A minibinder against a Lachnospiraceae tautomerase family protein

The target was a tautomerase family protein from Lachnospiraceae, possibly a single domain of it: MAMLIGFIPAGYSEEQKARFIEGCQKCETMGLKLAPNFEHVYLHEFDPDHCDEVMKRSKIMLCYTAEGKGFVNKSEFVQLFKETCDEAFGEGETENAVVLLEEHENPFISVEGLMRCEDAEMMAYLGSLNQDK

The starting design was an 85-residue helical minibinder: SGKFIREVEEMYDYFLKRSNERGPYTEKEKAELEKLTKQMDALMAQLSEDMSEKELMKLFNQIRKLYDKAMAVADAQVARELAAQ

Predicted structure:
């Protein structure tokens, strides 16, 4: 699972924001190889008067993903994110496309009040991804 | 089902595009990537709109294991290039 939290300036159209969200979902599937239907994105708009001058046209992505992603996966993710910003908002509109990538350990995440290590069905699924020995 | 399959196909097309851009690879790495790509092609050919969501996810997980192996080869190539600088 990955959780993407995006921060962009307020003021873009609903169509631009929908394109940005869709592009971020492609960053998860095409970059991180996340399964379809698990590419979650949350968008937060900031007031451009409440940031420094350099960051007024920034787009910030906080990417929290399961452990085990290699450098190439992460490199492709960040390249796709920059492309997503340019496609959604226009060439030259984004001055700082910033990505912070954090990995979480699989046992220590919770959905619906269960730690992943307490969810037998999820632990069986995760085990199936590592069966090649 | 049709949307799931189209997304998986788009992911695979992107993987192939980036694979053609990466390198140089050793002869051993080229052989491994070719083997993995043939295995992925065979799994991609099994995708069908007649499959349930559970069946599609199970097939995708097999493809994902092959992605992991291919990405490990790509990571090794990048590490070798950086060490040579």
């Amino acid at each position: 699972m990955a959780m993407l939290i995006g921060f962009i300036p307020a003021g873009y159209s609903e169509e631009q924001k929908a394109r940005f969200i869709e592009g971020c979902q492609k960053c998860e599937t095409m970059g991180l190889k996340l399964a379809p239907n698990f590419e979650h994105v949350y968008l937060h708009e900031f007031d451009p008067d409440h940031c420094d001058e350099v960051m007024k046209r920034s787009k910030i992505m906080l990417c929290y993903t399961a452990e085990g992603k290699g450098f190439v996966n992460k490199s492709e993710f960040v390249q796709l994110f920059k492309e997503t910003c340019d496609e959604a908002f226009g060439e030259g509109e984004t001055e700082n496309a910033v990505v912070l990538l954090e990995e979480h350990e699989n046992p220590f995440i919770s959905v619906e009040g269960l730690m992943r290590c307490e969810d037998a069905e999820m632990m069986a699924y995760l085990g199936s991804l590592n069966q090649d020995k | 089902s049709g949307k799931f399959i189209r997304e998986v196909e788009e992911m695979y097309d992107y993987f192939l595009k980036r694979s053609n851009e990466r390198g140089p690879y050793t002869e051993k790495e080229k052989a491994e990537l070719e083997k993995l790509t043939k295995q992925m092609d065979a799994l991609m050919a099994q995708l069908s709109e007649d499959m349930s969501e559970k069946e599609l996810m199970k097939l995708f997980n097999q493809i994902r294991k092959l992605y992991d192996k291919a990405m490990a080869v790509a990571d090794a190539q990048v590490a070798r290039e950086l060490a040579a600088q």

Every structure here, and every gain, loss or lack of effect, was computed rather than measured.

The binder met the target through its first and third helices. Helix 1 ran from P36, in the target's K33–N37 loop, past the target's helical T29 and M30 to its E76 and L80. Helix 3 lay against the same loop and also reached the target's Y125–L129 helix and G70–N73 stretch. Each candidate carried one or more swaps in the binder and was compared with the working design, the best found up to that point.

1. F60W was expected to weaken binding. In helix 3, F60 had rested against the target's L34 and A35, whereas tryptophan kept only A35. Binder M57 also lost the target's F38, and binder N61 its hydrogen bond to the target's Y125. The larger ring probably fitted this loop less well, and the starting design stayed in place.

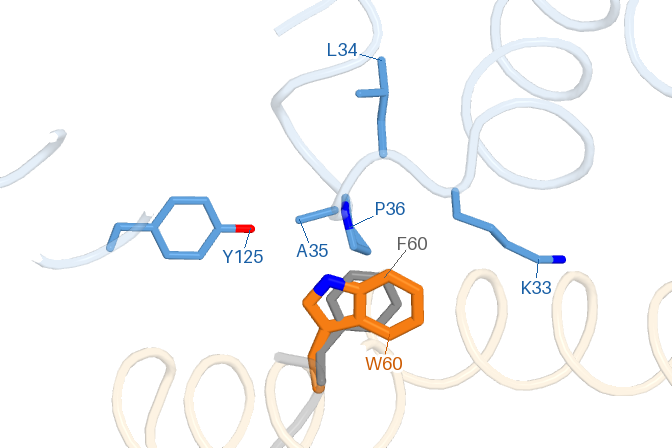
F60W beside target K33–P36 and Y125, with the old side chain gray, the new one orange and the target's residues blue. Throughout, dashed lines are the polar contacts of just the one model drawn; the text follows the consensus of the predictions, so the two can differ.

2. For M11Q, predicted affinity improved. The methionine in helix 1 had simply leaned on the target's T29 and K33. Glutamine kept K33 and hydrogen-bonded to the backbone of target T29 and L34. With similar length but a polar amide tip, it plausibly satisfied backbone groups that methionine could only cover. Binder N61 lost its bond to target Y125 here too, so that bond looked dispensable. This candidate became the working design.

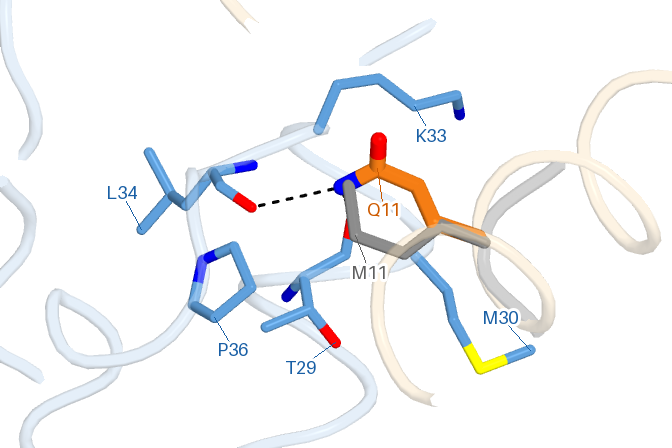
M11Q with target T29, M30, K33, L34 and P36.

3. With R18K, the binder's modelled hold on the target was essentially unchanged. Lysine at this helix 1 position still lay against the target's E76 but lacked arginine's hydrogen bond to the target's Q79. That bond apparently added little while a long, positive side chain remained near the glutamate. The working design kept R18.

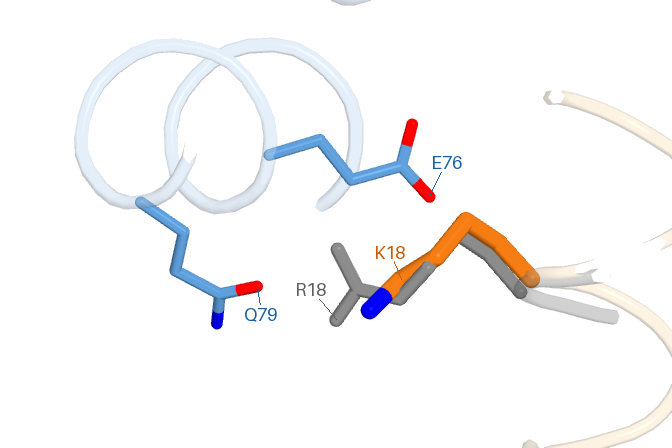
R18K with target E76 and Q79.

4. The E10L, F60V and Y67L variant was predicted to be far less able to bind. No reliable placement on the target emerged, so its contacts could not be read. Previously, E10 in helix 1 had formed a salt bridge with the target's K26, while F60 and Y67 in helix 3 had covered the target's K33–A35. Removing a charge and both rings may have stripped away too much support, but no single swap could be blamed. None was kept.

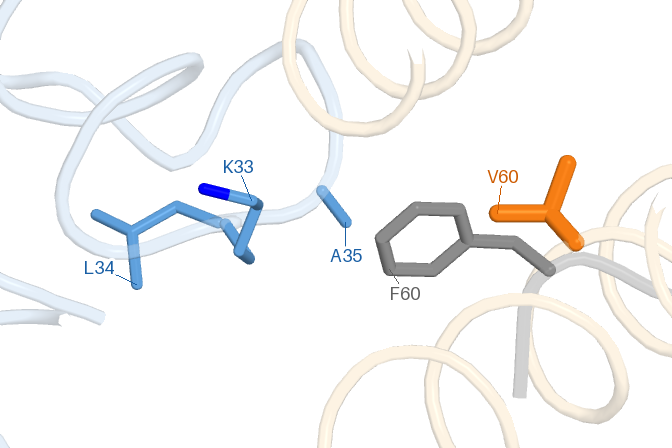
F60V, laid onto the earlier design's pose, with target K33, L34 and A35.

5. Q11K, R22K and D68Q together were expected to weaken binding greatly. Again, the model could not dock the binder with confidence. Q11 had supplied the backbone hydrogen bonds, loop residue R22 had paired with the target's E76, and D68 in helix 3 had had no consistent partner. A lysine at 11 might have been repelled by the target's K33, though this was only an inference. The set was dropped.

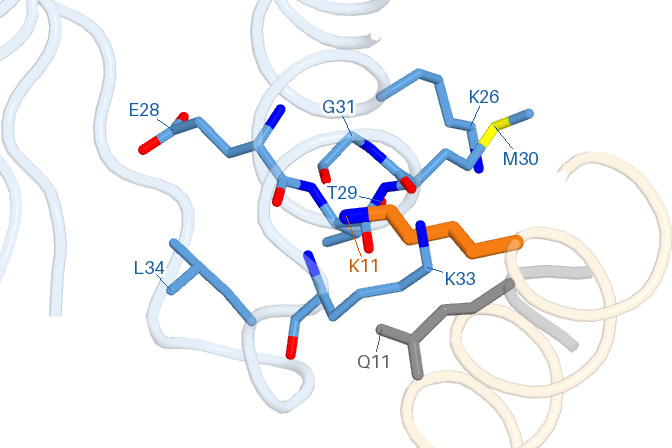
Q11K, laid onto the earlier design's pose, with nearby target residues including T29, K33 and L34.

6. For E7I, predicted affinity rose. The glutamate in helix 1 had touched the target's P36 while sitting close to another negative charge, the target's E39. Isoleucine retained P36, reached the target's T29 and removed the like-charge pairing. A branched hydrocarbon likely suited the proline ring and threonine methyl group better. I7 joined Q11 in the working design.

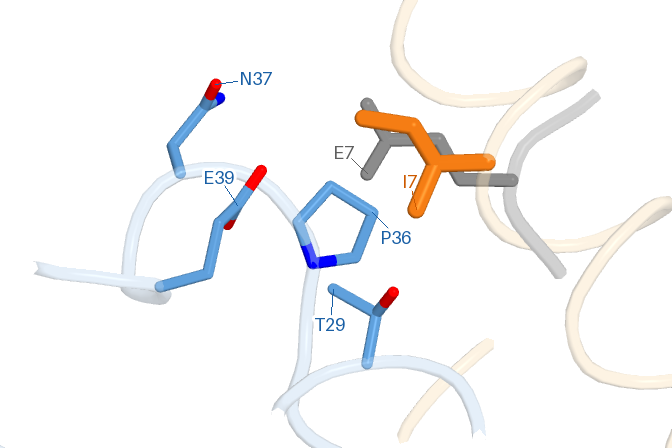
E7I with target T29, P36, N37 and E39.

7. With F4Y, the modelled grip stayed about the same. Either ring, near the start of helix 1, sat against the target's P36, and the added hydroxyl found no partner. Elsewhere, binder R22 gained the target's V72, while binder M57 lost the target's A35 and F38, with no clear net effect. The swap was not adopted at this step.

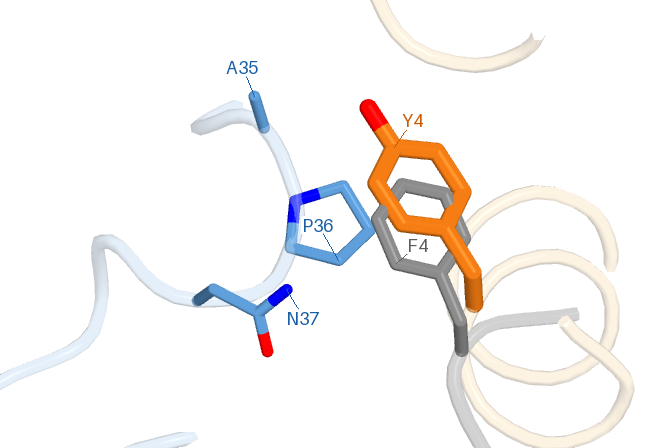
F4Y with target A35, P36 and N37.

8. The N61Y variant was predicted to be about as able to bind as the working design. In helix 3, asparagine had touched the target's Y125; tyrosine met the target's L129 instead, as did binder M57 and K58. Extra contact with this target helix brought no evident benefit, so N61 remained.

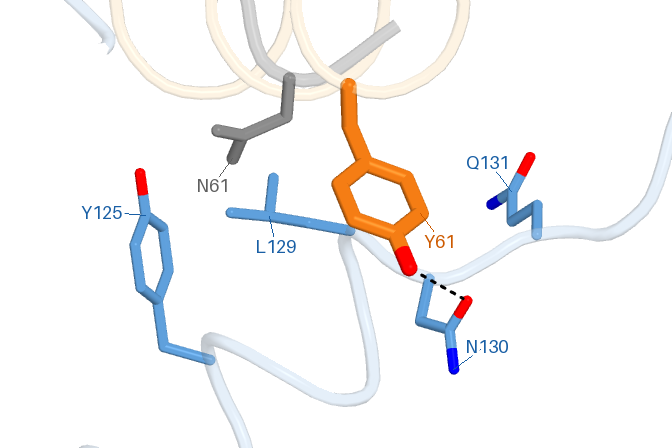
N61Y with target Y125, L129, N130 and Q131.

9. F4Y, M40I and M71D together were expected to improve binding. Y4 still rested on the target's P36, and position 40, in helix 2, had no lasting target contact with either side chain. In helix 3, M71 had lain against the target's V72 and N73; aspartate instead formed a salt bridge with the target's K33 and a hydrogen bond with N73. Since F4Y alone had been neutral, this polar pairing was the likeliest explanation, although M71D was never tested alone. All three swaps entered the working design.

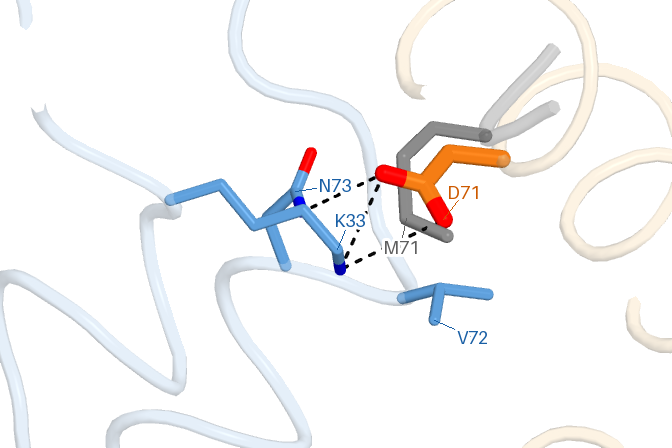
M71D with target K33, V72 and N73.

10. For F15Y, R18M and D75I combined, predicted affinity fell. In helix 1, Y15 only grazed the target's K33, which F15 had contacted, and M18 lost the bond to the target's Q79. In helix 3, D75 had hydrogen-bonded to the backbone of target F71 and V72, which isoleucine's side chain could not do. Binder D71 moved over to the F71 backbone, giving up target K33 and N73. That disrupted polar network may have been costly, but the swaps were not separated, and none was retained.

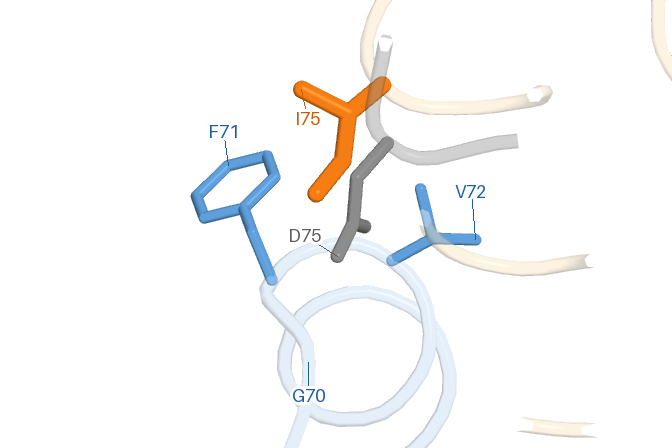
D75I with target G70, F71 and V72.

11. With Y14E, Y67R and D75E, the modelled hold loosened sharply. Y14, in helix 1, had spanned the target's M30, E76 and L80, whereas glutamate made no stable contact. R67 still met the target's K33, though now with a like charge, and E75 preserved the aspartate's contacts. Replacing a broad ring with an acid near the target's E76 was a plausible cause, but not an isolated one. The working design stood.

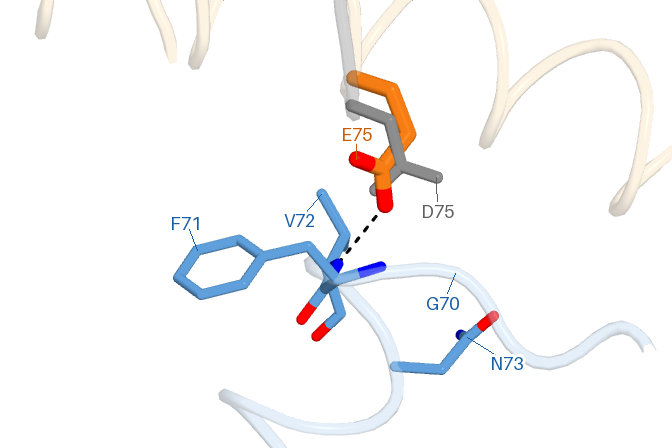
D75E with target G70, F71, V72 and N73.

12. The E10D, K65L and Y67I variant was predicted to be much less able to bind. E10 had by now been only brushing the target, and aspartate did little more. In helix 3, K65 had hydrogen-bonded to the backbone of target S128 and touched target Q131; leucine merely skimmed target L129. I67 kept the target's K33, but binder E53 lost its bond to target N37 and binder F60 lost target L34. The losses were too scattered to assign, and the candidate was set aside.

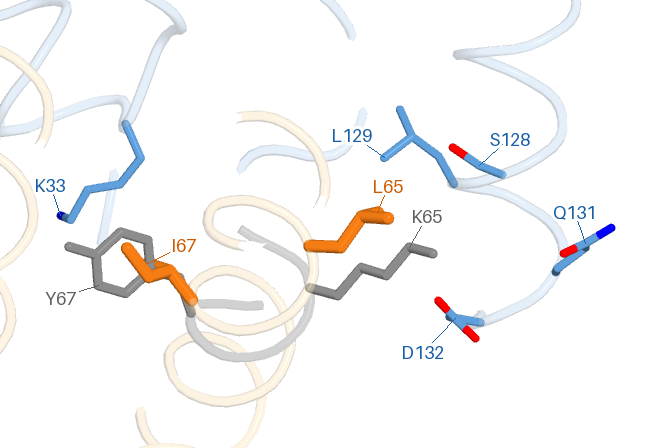
K65L and Y67I with target K33, S128, L129, Q131 and D132.

13. Q11R was expected to weaken binding severely. Yet arginine kept the hydrogen bonds to the backbone of target T29 and L34, along with the K33 contact, so its own contacts did not explain the result. Nearby, binder V8 lost target P36 and binder F15 lost target K33. A longer, positive side chain beside that lysine may have unsettled its neighbours. Q11 stayed.

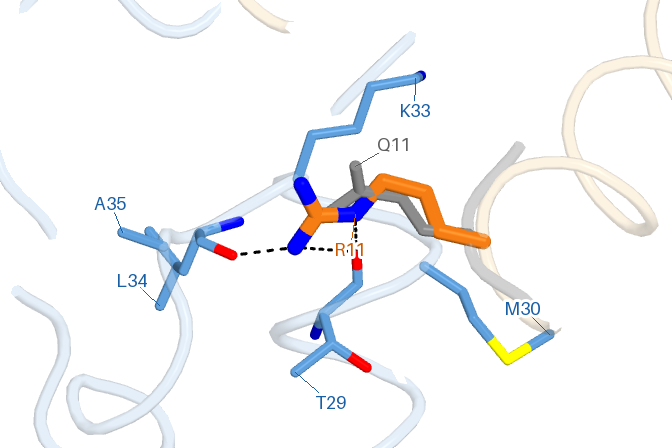
Q11R with target T29, M30, K33, L34 and A35.

14. For Y14L, predicted affinity dropped. Leucine still touched the target's M30 and E76 but fell short of its L80. The salt bridge to E76 passed from binder R22 to R18, which lost its bond to target Q79. Tyrosine's reach across both target helices seemed to matter, consistent with the detached glutamate in candidate 11. Y14 was retained.

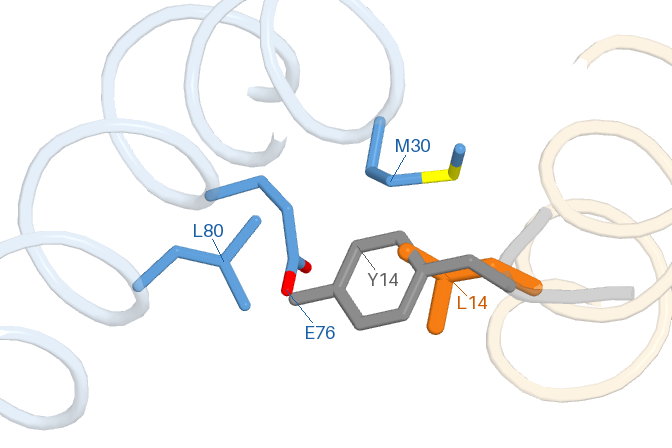
Y14L with target M30, E76 and L80.

15. With E10G, F60E and R64E, the modelled hold slackened. In helix 3, E64 turned a like-charge encounter with the target's K69 into a salt bridge, but no longer touched target L129. E60 shifted from the target's L34 and A35 to A35 and P36, and binder K65 lost its bond to target S128. G10 made little contact, and glycine tends to destabilize helices. Any benefit from the new charge pair was apparently outweighed, and the swaps were discarded.

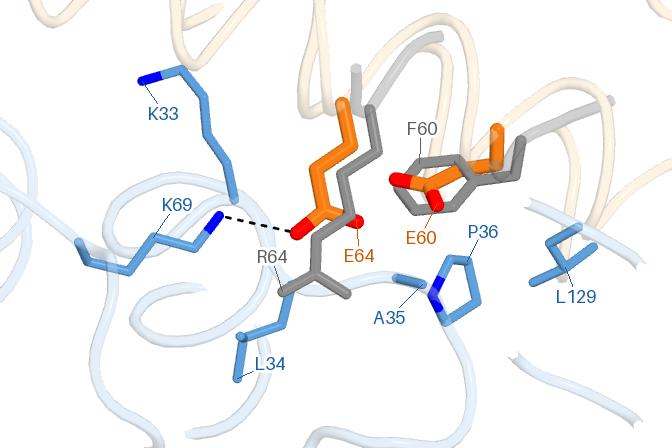
F60E and R64E with target K33–P36, K69 and L129.

16. The K65A, Y67F and D71M variant was predicted to bind far less well. Neither A65 nor F67 held a steady contact, where their predecessors had reached the target's S128 and K33, respectively. M71 returned to the target's V72 and N73 without aspartate's salt bridge or hydrogen bond, and binder F60 came away from target L34 and A35. This fitted a useful role for D71 without proving it. The working design was unchanged.

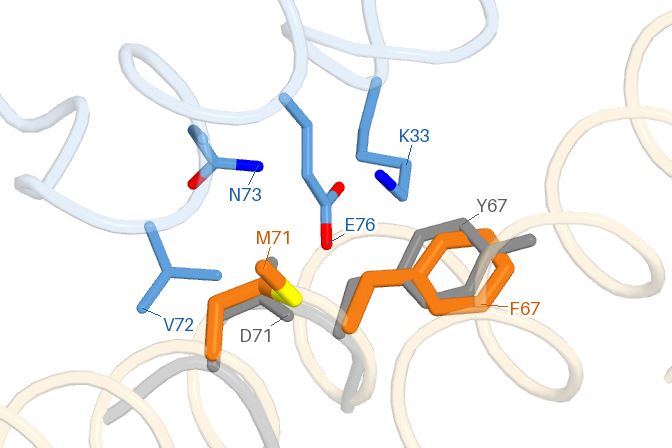
D71M and Y67F with target K33, V72, N73 and E76.

17. E53I, Y67P and D75L together were expected to weaken binding drastically. No trustworthy bound arrangement was found. These helix 3 positions had provided a hydrogen bond to target N37, contact with target K33, and hydrogen bonds to the target's F71 and V72 backbone. The replacements lacked hydrogen-bonding side chains, and proline may also have bent the helix. None was carried forward.

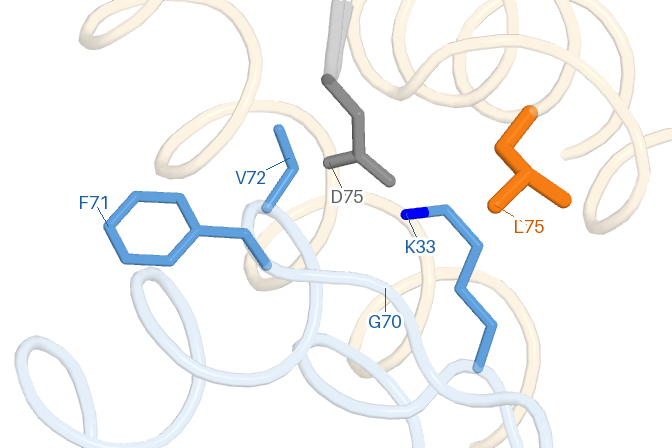
D75L, laid onto the earlier design's pose, with target K33, G70, F71 and V72.

18. For Q11I, predicted affinity declined. Isoleucine lay against the target's T29 and K33, much as the original methionine had, without bonding to the backbone. Taken with the methionine and arginine results, this suggested that the site favored a side chain both uncharged and able to form hydrogen bonds. Q11 was kept.

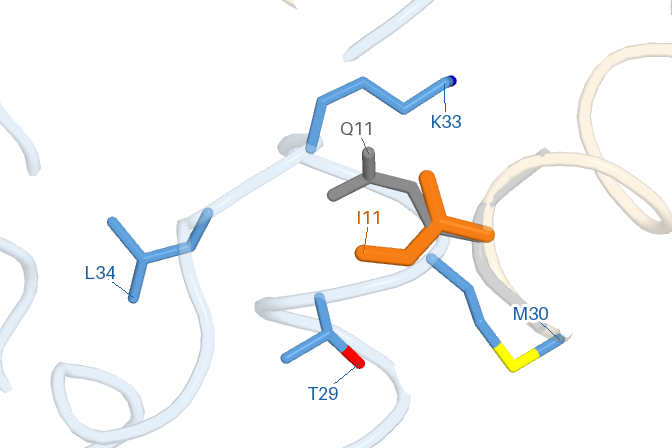
Q11I with target T29, M30, K33 and L34.

19. With E53L, the modelled hold weakened. The glutamate in helix 3 had hydrogen-bonded to the target's N37, whereas leucine found no regular partner. Binder Y4 picked up N37, and binder R64 lost target L129. The lost polar link was the simplest explanation, and E53 remained.

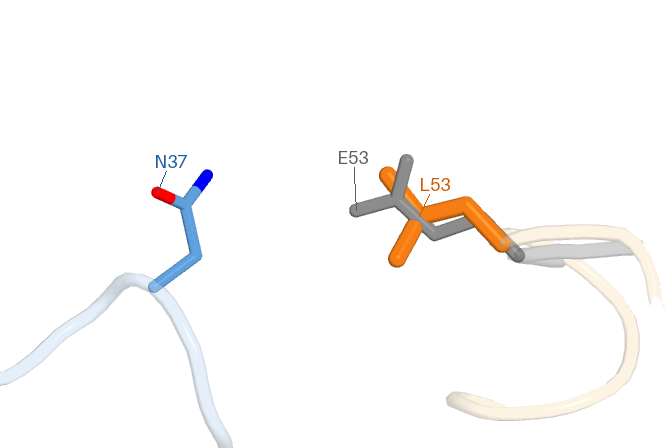
E53L with target N37.

The best design overall was candidate 9, which carried F4Y, E7I, M11Q, M40I and M71D. Its interface was modelled with confidence, and it was predicted to bind far better than the starting design.

Its sequence was: SGKYIRIVEEQYDYFLKRSNERGPYTEKEKAELEKLTKQIDALMAQLSEDMSEKELMKLFNQIRKLYDKADAVADAQVARELAAQ

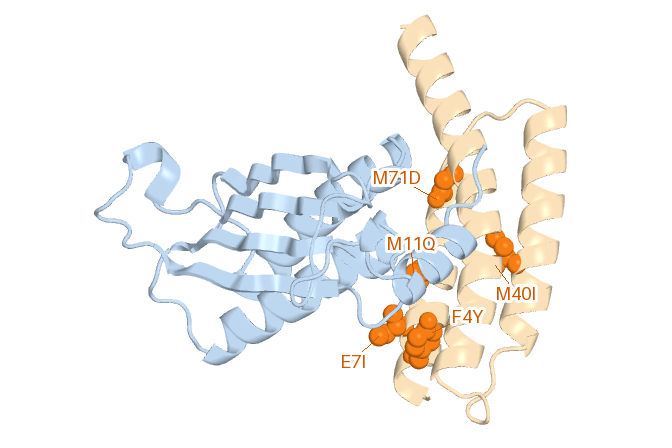
The whole final complex, with the target pale blue, the binder pale orange and the side chains that differ from the start as orange spheres.

The predictions favored a binder that enclosed the target's K33–N37 loop with closely matched side chains. Single swaps gave the clearest guidance: a neutral amide at binder position 11 for the backbone of target T29 and L34, a hydrophobic residue at 7 against target P36, tyrosine at 14 reaching from target M30 to L80, phenylalanine at 60 over target L34 and A35, and glutamate at 53 for target N37.

Combined swaps gave more tentative support to aspartate at binder position 71 for target K33 and N73, aspartate at 75 for the target's F71 and V72 backbone, lysine at 65 for target S128, and tyrosine at 67 beside target K33. Positions 4, 18 and 61 each tolerated the alternative tested alone. The predictions argued against an acid at 7, a positive or purely hydrophobic side chain at 11, a smaller residue at 14, a bulkier ring at 60, and trading the polar links at 53, 71 and 75 for hydrophobic side chains.